# Minibinder design against a polyketide cyclase

The target was a polyketide cyclase from Actinomycetes.

Target sequence: MATESLHLSTVIARSPEAVYEFAADPENLPEWASGIGDSIEHVDGEWVAQAAEVTLTIAFAPANNFGVLDHEVVMNGERFYNPMRVIEHPEGSEVIFTLRRFADESDDEFETDAATIVTDLATLKRLLEA

Starting binder: SEKYREQAEEIFNNHKKVFEDLKGDPQVRKVKEKLEDLIKTPVSPEFLAKLKSIIADLFEIVQFKKGLTKSQLKALHNMYVRLHGIYKEMLQ

In silico complex, binder last:
């Protein structure tokens, strides 16, 4: 049960369409999403990553023109939903990741997750603006 | 350099709740004890071997252990990924 949300964002100096196209492509996840590990493969209609040999699957929301990057990660039979968006910004785009806190999650655990997401968004920004 | 031991210590300190919540679980308790020993070990081939052993134990937990809450699984997975990253960096 989640008790609160933290909305983490970054501004990227590229069009929303360019940002969406890059971020929505699962093959790009290993380049910026630190929890995905070194590789991702499409197996039997699912995207499967080996995060340091631990198997997980990732499924994005259907392709869309609204900047919706919501995705579900399944690991060890547990489902983790990650709301994520690309929206217009005067300087290009704003990417927003919504981190949900579980009721039994400590402050240190939640803050550690938040720091990871901030780092991942910063990596995404650097890659797209390079 | 001792940065790897310091990083491992930070990881352990940021996830103490999951160890307390699962203190009755022999699998998780073994990981806690190995981490406590690791952070007292100077960076060396011995440190690397201990780190590898912890990663193997965490892999079994994260991949196969049942009965964890989502938060507990997430915490153990985060530790696994970060410790595995340190291990890979040390091998380069």
């Amino acid at each position: 049960m989640a008790t609160e949300s933290l909305h983490l964002s970054t501004v990227i100096a590229r069009s929303p369409e360019a940002v969406y196209e890059f971020a929505a492509d699962p093959e790009n996840l290993p380049e910026w999403a630190s929890g995905i590990g070194d590789s991702i493969e499409h197996v039997d209609g699912e995207w499967v990553a080996q995060a340091a040999e631990v198997t997980l699957t990732i499924a994005f929301a259907p392709a869309n023109n609204f900047g919706v990057l919501d995705h579900e990660v399944v690991m060890n039979g547990e489902r983790f939903y990650n709301p994520m968006r690309v929206i217009e910004h005067p300087e290009g785009s704003e990417v927003i990741f919504t981190l949900r806190r579980f009721a039994d999650e400590s402050d240190d655990e939640f803050e550690t997750d938040a720091a990871t997401i901030v780092t991942d968004l910063a990596t995404l920004k650097r890659l797209l603006e390079a | 350099s001792e940065k790897y031991r310091e990083q491992a210590e930070e990881i352990f300190n940021n996830h103490k709740k999951v160890f307390e919540d699962l203190k009755g679980d022999p699998q998780v308790r073994k990981v806690k004890e190995k981490l406590e020993d690791l952070i007292k070990t100077p960076v060396s081939p011995e440190f690397l071997a201990k780190l590898k052993s912890i990663i193997a134990d965490l892999f079994e937990i994260v991949q196969f252990k049942k009965g964890l809450t989502k938060s507990q699984l997430k915490a153990l997975h985060n530790m696994y990924v970060r410790l595995h990253g340190i291990y890979k960096e040390m091998l380069q």

All structures and binding outcomes here were computed, and none was measured.

## Trial 1: K66P/S71R

The binder's loop residue Lys66 hydrogen-bonded to target Asn76, while Ser71 in helix 4 touched target Phe102 and bonded to Asp104. Predicted binding was weaker with K66P/S71R, so the starting design remained the parent sequence. Arg71 gained a salt bridge to target Glu109, but Pro66 made no lasting contact, and binder positions 17, 69 and 71 all lost their hydrogen bonds to Asp104. These losses probably outweighed the new charge pair.

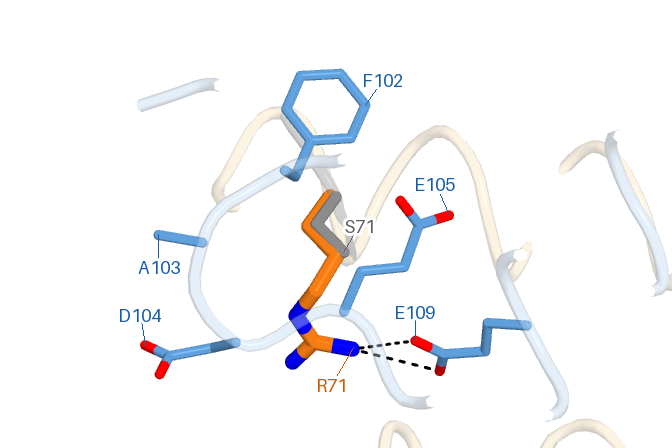
S71R is shown with the old side chain in gray, the new one in orange, and target residues including Phe102, Asp104 and Glu109 in blue. Only one of the repeated predictions is pictured each time, with dashes for its possible hydrogen bonds; the discussion ignores those that don't recur across predictions.

## Trial 2: K17Q/K70V

Binder Lys17 (helix 1) and Lys70 (helix 4) hydrogen-bonded to the target backbone at Asp104 and Arg79, respectively. K17Q/K70V gave a poorer predicted binder and was dropped. Gln17 still touched target Ser106, and Val70 still met Glu78, Phe80 and Phe102, but both backbone bonds disappeared. At least one site probably needed lysine's reach and amino group.

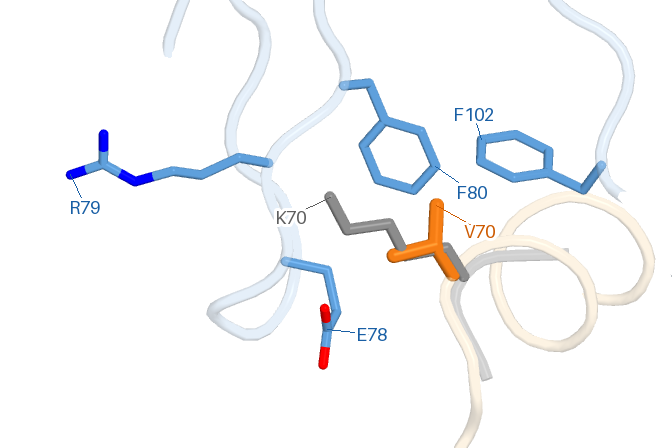
K70V is shown beside target Glu78, Arg79, Phe80 and Phe102.

## Trial 3: H15Y/I61V

Binder His15 in helix 1 grazed target Glu109 and Thr112, and Ile61 in helix 3 hardly reached target Asn76. H15Y/I61V was predicted to strengthen binding and became the parent sequence. Tyr15 rested against Glu109 and binder Asn14 gained a hydrogen bond to Thr112, although binder Asn78 lost its bond to target Asp113. Helix 1 may have seated better, but neither mutation was tested alone.

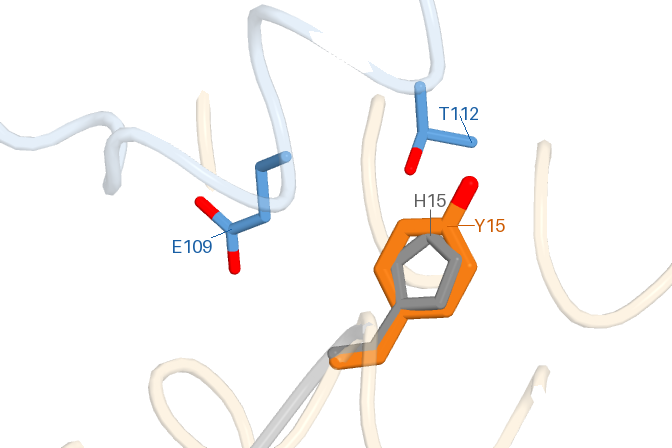
H15Y is shown with target Glu109 and Thr112.

## Trial 4: Y15R/R82A

The binder's Tyr15 lay against target Glu109, and its Arg82, in helix 4, brushed target Thr112. Y15R/R82A left predicted binding about the same and was not kept. Arg15 made only glancing contact, Ala82 had no steady partner, and binder Asn78 regained its bond to target Asp113. Neither old side chain appeared essential.

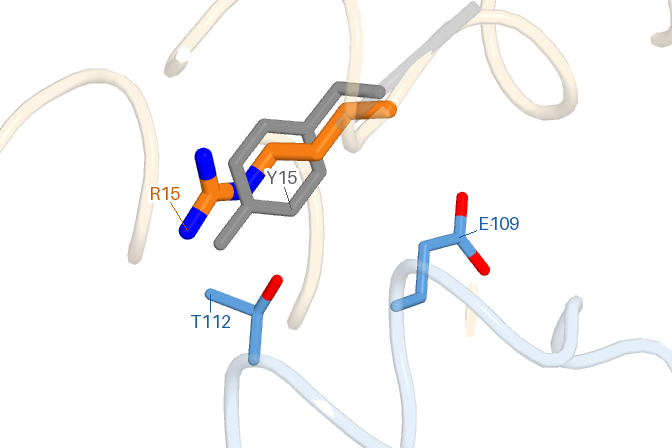
Y15R is shown near target Glu109 and Thr112.

## Trial 5: Y15N/V62A

This trial replaced binder Tyr15, next to target Glu109, and Val62, which sat in helix 3 against target Val54. The pair was expected to hurt binding and was discarded. Asn15 scarcely reached Glu109, while Ala62 kept its backbone hydrogen bond to target Asn76 but lost Val54. Since Tyr15 had been replaceable in trial 4, the missing hydrophobic contact at position 62 was the likelier cause.

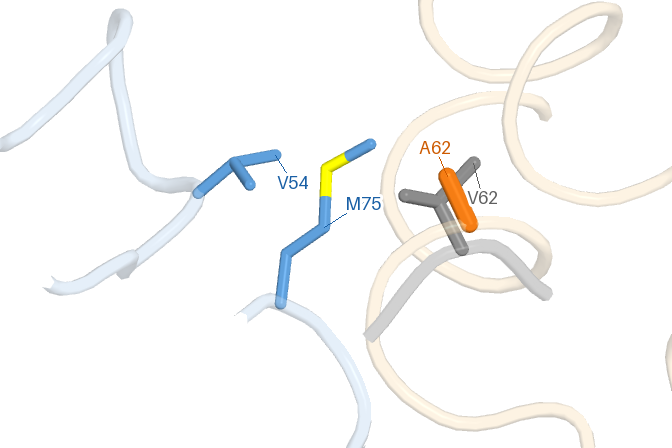
V62A is shown with target Val54 and Met75.

## Trial 6: F59Y/R82Q

Binder Phe59 in helix 3 lay across target Glu53 and Val54, while Arg82 skimmed target Thr112. F59Y/R82Q made little difference to predicted binding, and the parent sequence stood. Both new residues reproduced the old contacts, suggesting that the added hydroxyl and the lost charge mattered little.

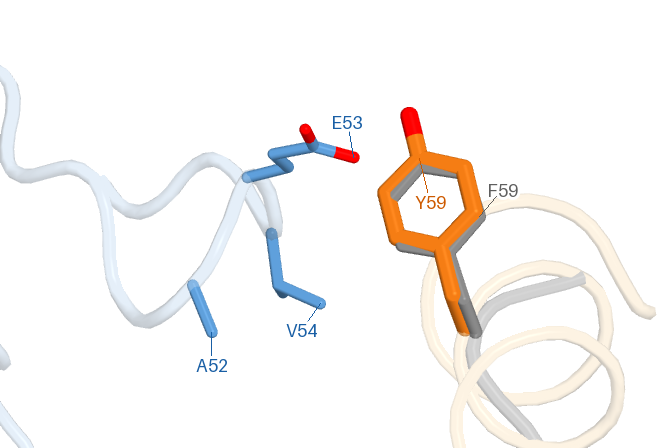
F59Y is shown beside target Ala52, Glu53 and Val54.

## Trial 7: K66L/A75K

Binder Lys66 hydrogen-bonded to target Asn76, and Ala75 in helix 4 just reached target Glu109. With K66L/A75K, predicted binding was far weaker, and both mutations were rejected. Leu66 lost the Asn76 bond. Lys75 formed salt bridges with target Glu105 and Asp113, but binder Lys74 lost its own bridge to Glu105. The new lysine may have crowded its neighbor while the loop lost an anchor.

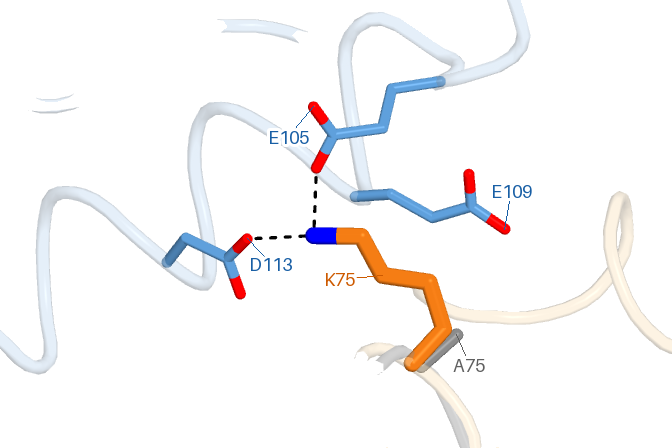
A75K is shown among target Glu105, Glu109 and Asp113.

## Trial 8: H84Y/K88H

Late in binder helix 4, His84 touched target Ala52 and Lys88 formed a salt bridge with target Asp38. H84Y/K88H was expected neither to help nor to hurt, and was not adopted. Tyr84 added a hydrogen bond to target Glu53, while His88 held no steady contact. Either the changes offset each other or both were minor.

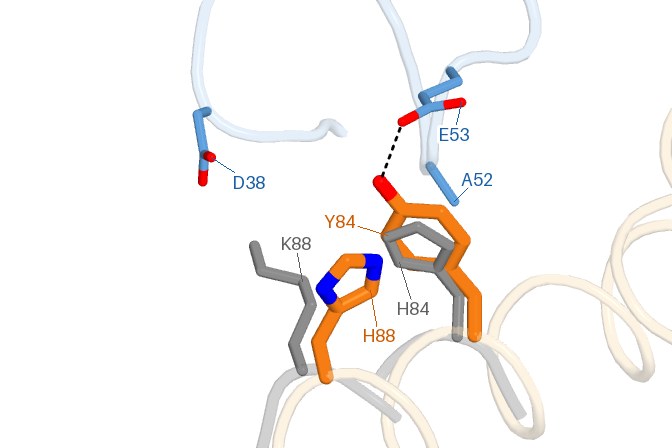
H84Y/K88H is shown with target Asp38, Ala52 and Glu53.

## Trial 9: A75E/R82D

Binder Ala75 and Arg82 made only light contact with a target helix, at Glu109 and Thr112 respectively. A75E/R82D produced a much poorer predicted binder and was dropped. Glu75 sat close to target Glu105, Glu109 and Asp113, and Asp82 found no partner. Binder Asn14 and Tyr15 also lost their holds on that helix. Repulsion from the target's acidic patch was the likely reason.

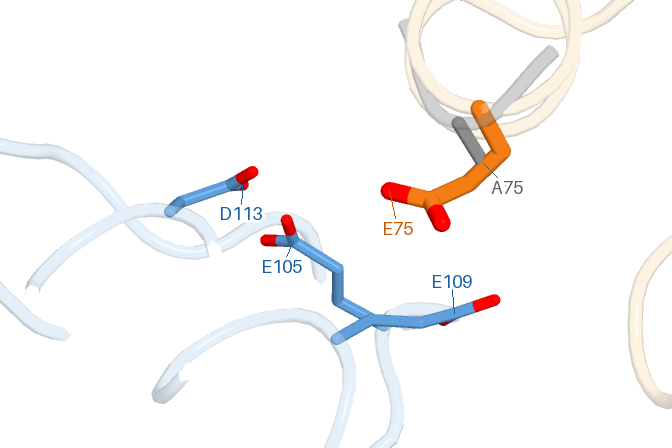
A75E is shown near target Glu105, Glu109 and Asp113.

## Trial 10: F64Q/S71T

Binder Phe64 in helix 3 grazed target Asn76, while Ser71 touched target Phe102 and hydrogen-bonded to Asp104. F64Q/S71T was predicted to weaken binding and was set aside. Gln64 stayed marginal, and Thr71 kept serine's contacts and added target Glu105, but binder Thr69 lost its bond to Asp104. The extra methyl group may have disturbed the adjoining loop, or removing Phe64 may have loosened the binder's own packing.

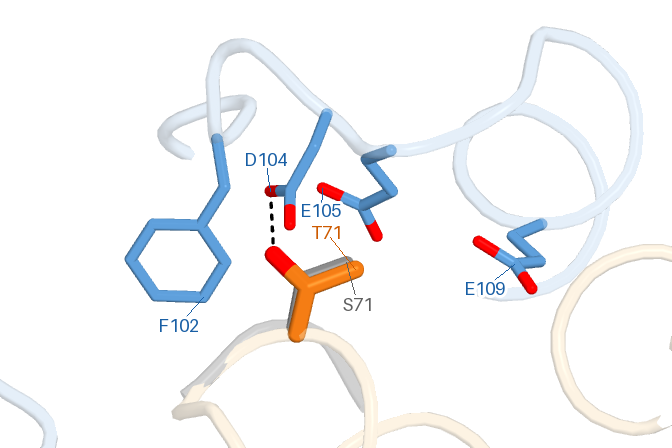
S71T is shown with target Phe102, Asp104, Glu105 and Glu109.

## Trial 11: F59K/L68Y

Binder Phe59 contacted target Glu53 and Val54, and the loop residue Leu68 brushed target Glu78. Predicted binding held level with F59K/L68Y, so the parent sequence was retained. Lys59 traded Val54 for a salt bridge to Glu53, while Tyr68 stayed peripheral. Binder Gln63 lost its bond to the target's Thr55 backbone, and binder Lys66 gained one to the Asn76 backbone. Gains and losses plausibly balanced.

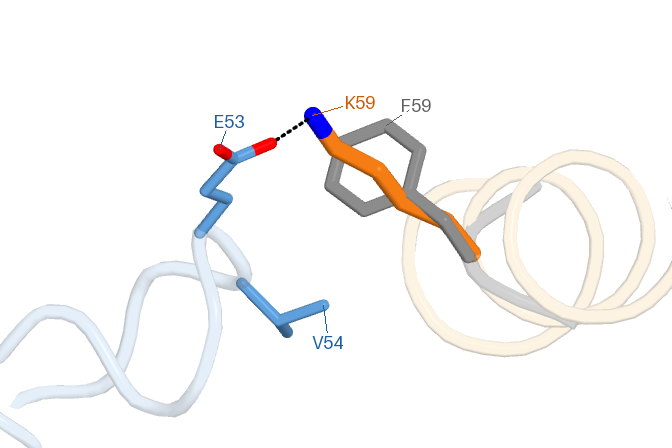
F59K is shown beside target Glu53 and Val54.

## Trial 12: K17S/K74Y

Binder Lys17 bonded to the backbone of target Asp104, while Lys74 lay along target Phe80 and Phe102 and formed salt bridges with Glu105 and Asp113. K17S/K74Y was expected to hurt binding and was not kept. Ser17 bonded to target Ser106 and Glu109 instead. Tyr74 preserved the aromatic contacts without the salt bridges, and binder Asp21 came close to Asp104. Losing positive charge beside this acidic surface probably explained the decline.

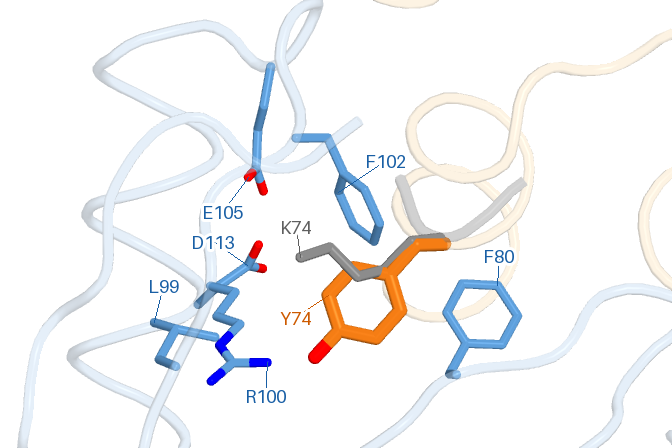
K74Y is shown among target residues including Phe80, Phe102, Glu105 and Asp113.

## Trial 13: L68V/K88Q

Binder Leu68 hardly reached target Glu78, and Lys88 paired with target Asp38. L68V/K88Q gave a comparable predicted binder, leaving the parent sequence in place. Neither new residue held a steady contact. Together with trial 8, this suggested that the Asp38 salt bridge contributed little.

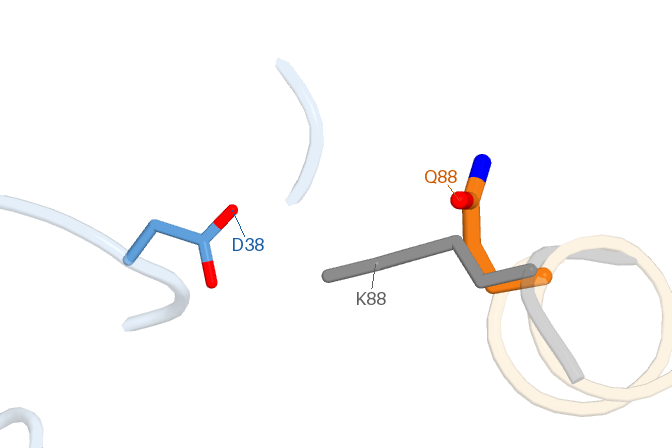
K88Q is shown with target Asp38.

## Trial 14: L73Y/A75V

In binder helix 4, Leu73 nestled among target Met75, Asn76, Glu78 and Phe80, and Ala75 skimmed target Glu109. Predicted binding was weaker for L73Y/A75V, which was discarded. Tyr73 kept the same neighbors and Val75 pressed against Glu109, but binder Gln63 and Lys66 lost their hydrogen bonds to target Thr55 and Asn76. Extra bulk at either site may have shifted the binder.

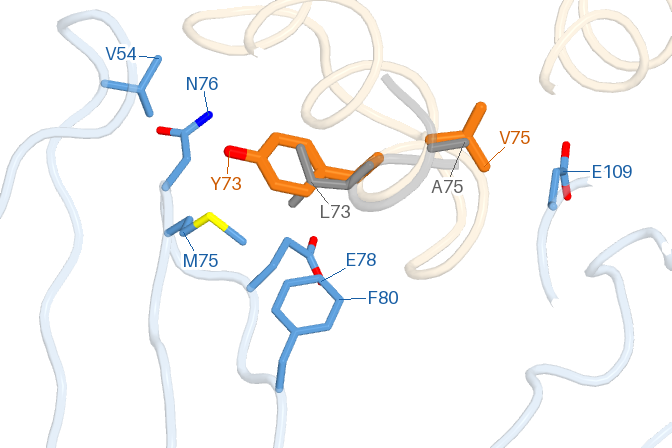
L73Y/A75V is shown with target residues including Met75, Asn76, Phe80 and Glu109.

## Trial 15: F59R/H77F

Binder Phe59 rested on target Glu53 and Val54, and His77 in helix 4 touched target Met75. Predicted binding was stronger with F59R/H77F, which became the parent sequence. Arg59 kept only Glu53, whereas Phe77 reached target Ala51, Val54, Leu56 and Met75. Binder Val62 also gained contact with Met75. A nonpolar ring filling this hydrophobic patch was the likely reason, since earlier variants at position 59 had been neutral, though H77F was not tested alone.

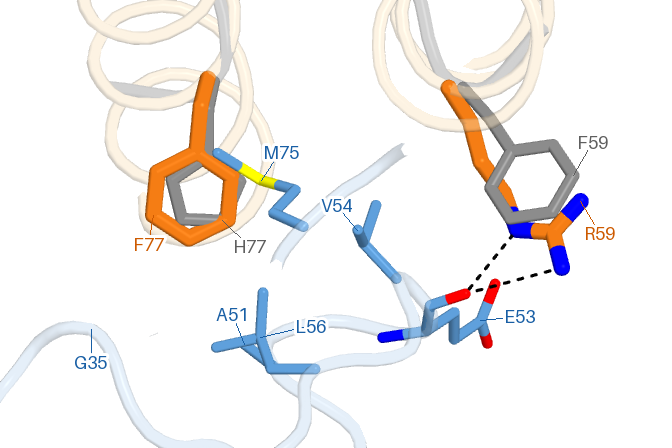
F59R/H77F is shown with target residues including Ala51, Glu53, Val54, Leu56 and Met75.

## Trial 16: V61I/H84W

Binder Val61 grazed target Asn76, and His84 leaned on target Ala52. V61I/H84W left predicted binding essentially unchanged and was not carried forward. Ile61 remained marginal, and Trp84 touched target Glu53 as well as Ala52. As in trial 8, a larger ring here seemed to add contact without benefit.

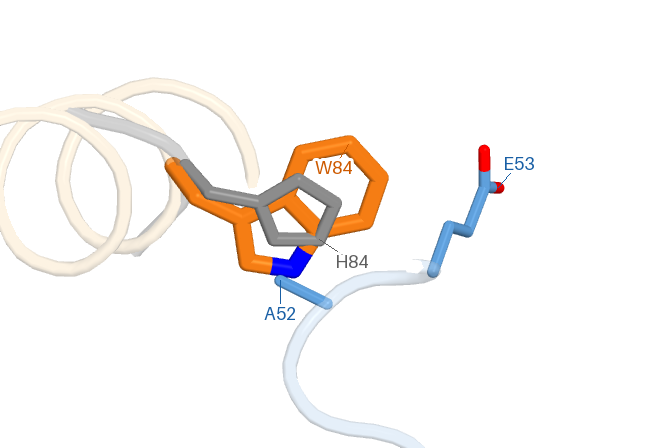
H84W is shown beside target Ala52 and Glu53.

## The final design

The best design came from trial 15 and carried H15Y/F59R/I61V/H77F. It was a better predicted binder than the start, with a confidently modelled interface.

Final binder: SEKYREQAEEIFNNYKKVFEDLKGDPQVRKVKEKLEDLIKTPVSPEFLAKLKSIIADLREVVQFKKGLTKSQLKALFNMYVRLHGIYKEMLQ

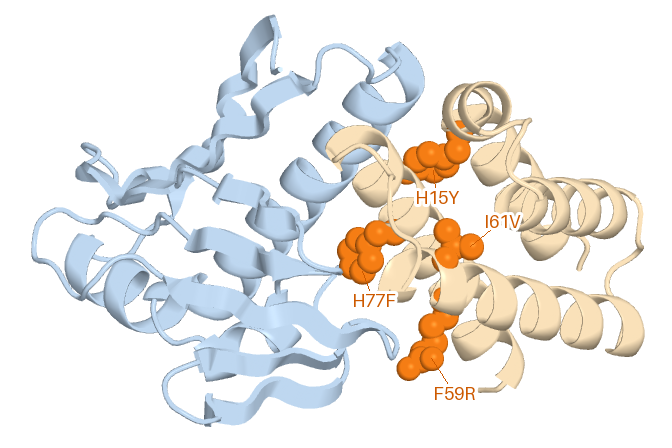
The final complex is shown with the target in pale blue, the binder in pale orange, and the side chains that differ from the start as orange spheres.

## What the predictions favored

Against the target's strands around Val54, Leu56, Met75 and Phe80, the predictions favored well-fitted hydrophobic binder residues: valine at 62, leucine at 73 and phenylalanine at 77. Around these they favored binder lysines, with Lys66 bonding to target Asn76, Lys17 and Lys70 reaching the target backbone, and Lys74 pairing with target Glu105 and Asp113. The small hydroxyl side chains of binder Thr69 and Ser71 suited target Asp104. Because mutations came in pairs, these assignments remained inferences.

Binder positions 59, 68, 84 and 88 tolerated the substitutions tried, and position 82 accepted neutral residues. H15Y/I61V was expected to help as a pair, although each residue was later replaced without a clear cost.

The predictions argued against shrinking binder Val62, enlarging Ser71 or Leu73, or removing the anchoring lysines. Binder position 75 was best left as alanine, since every variant with a larger residue there was a poorer predicted binder, even with a complementary charge. Acidic side chains facing target Glu105, Glu109 and Asp113 appeared especially worth avoiding.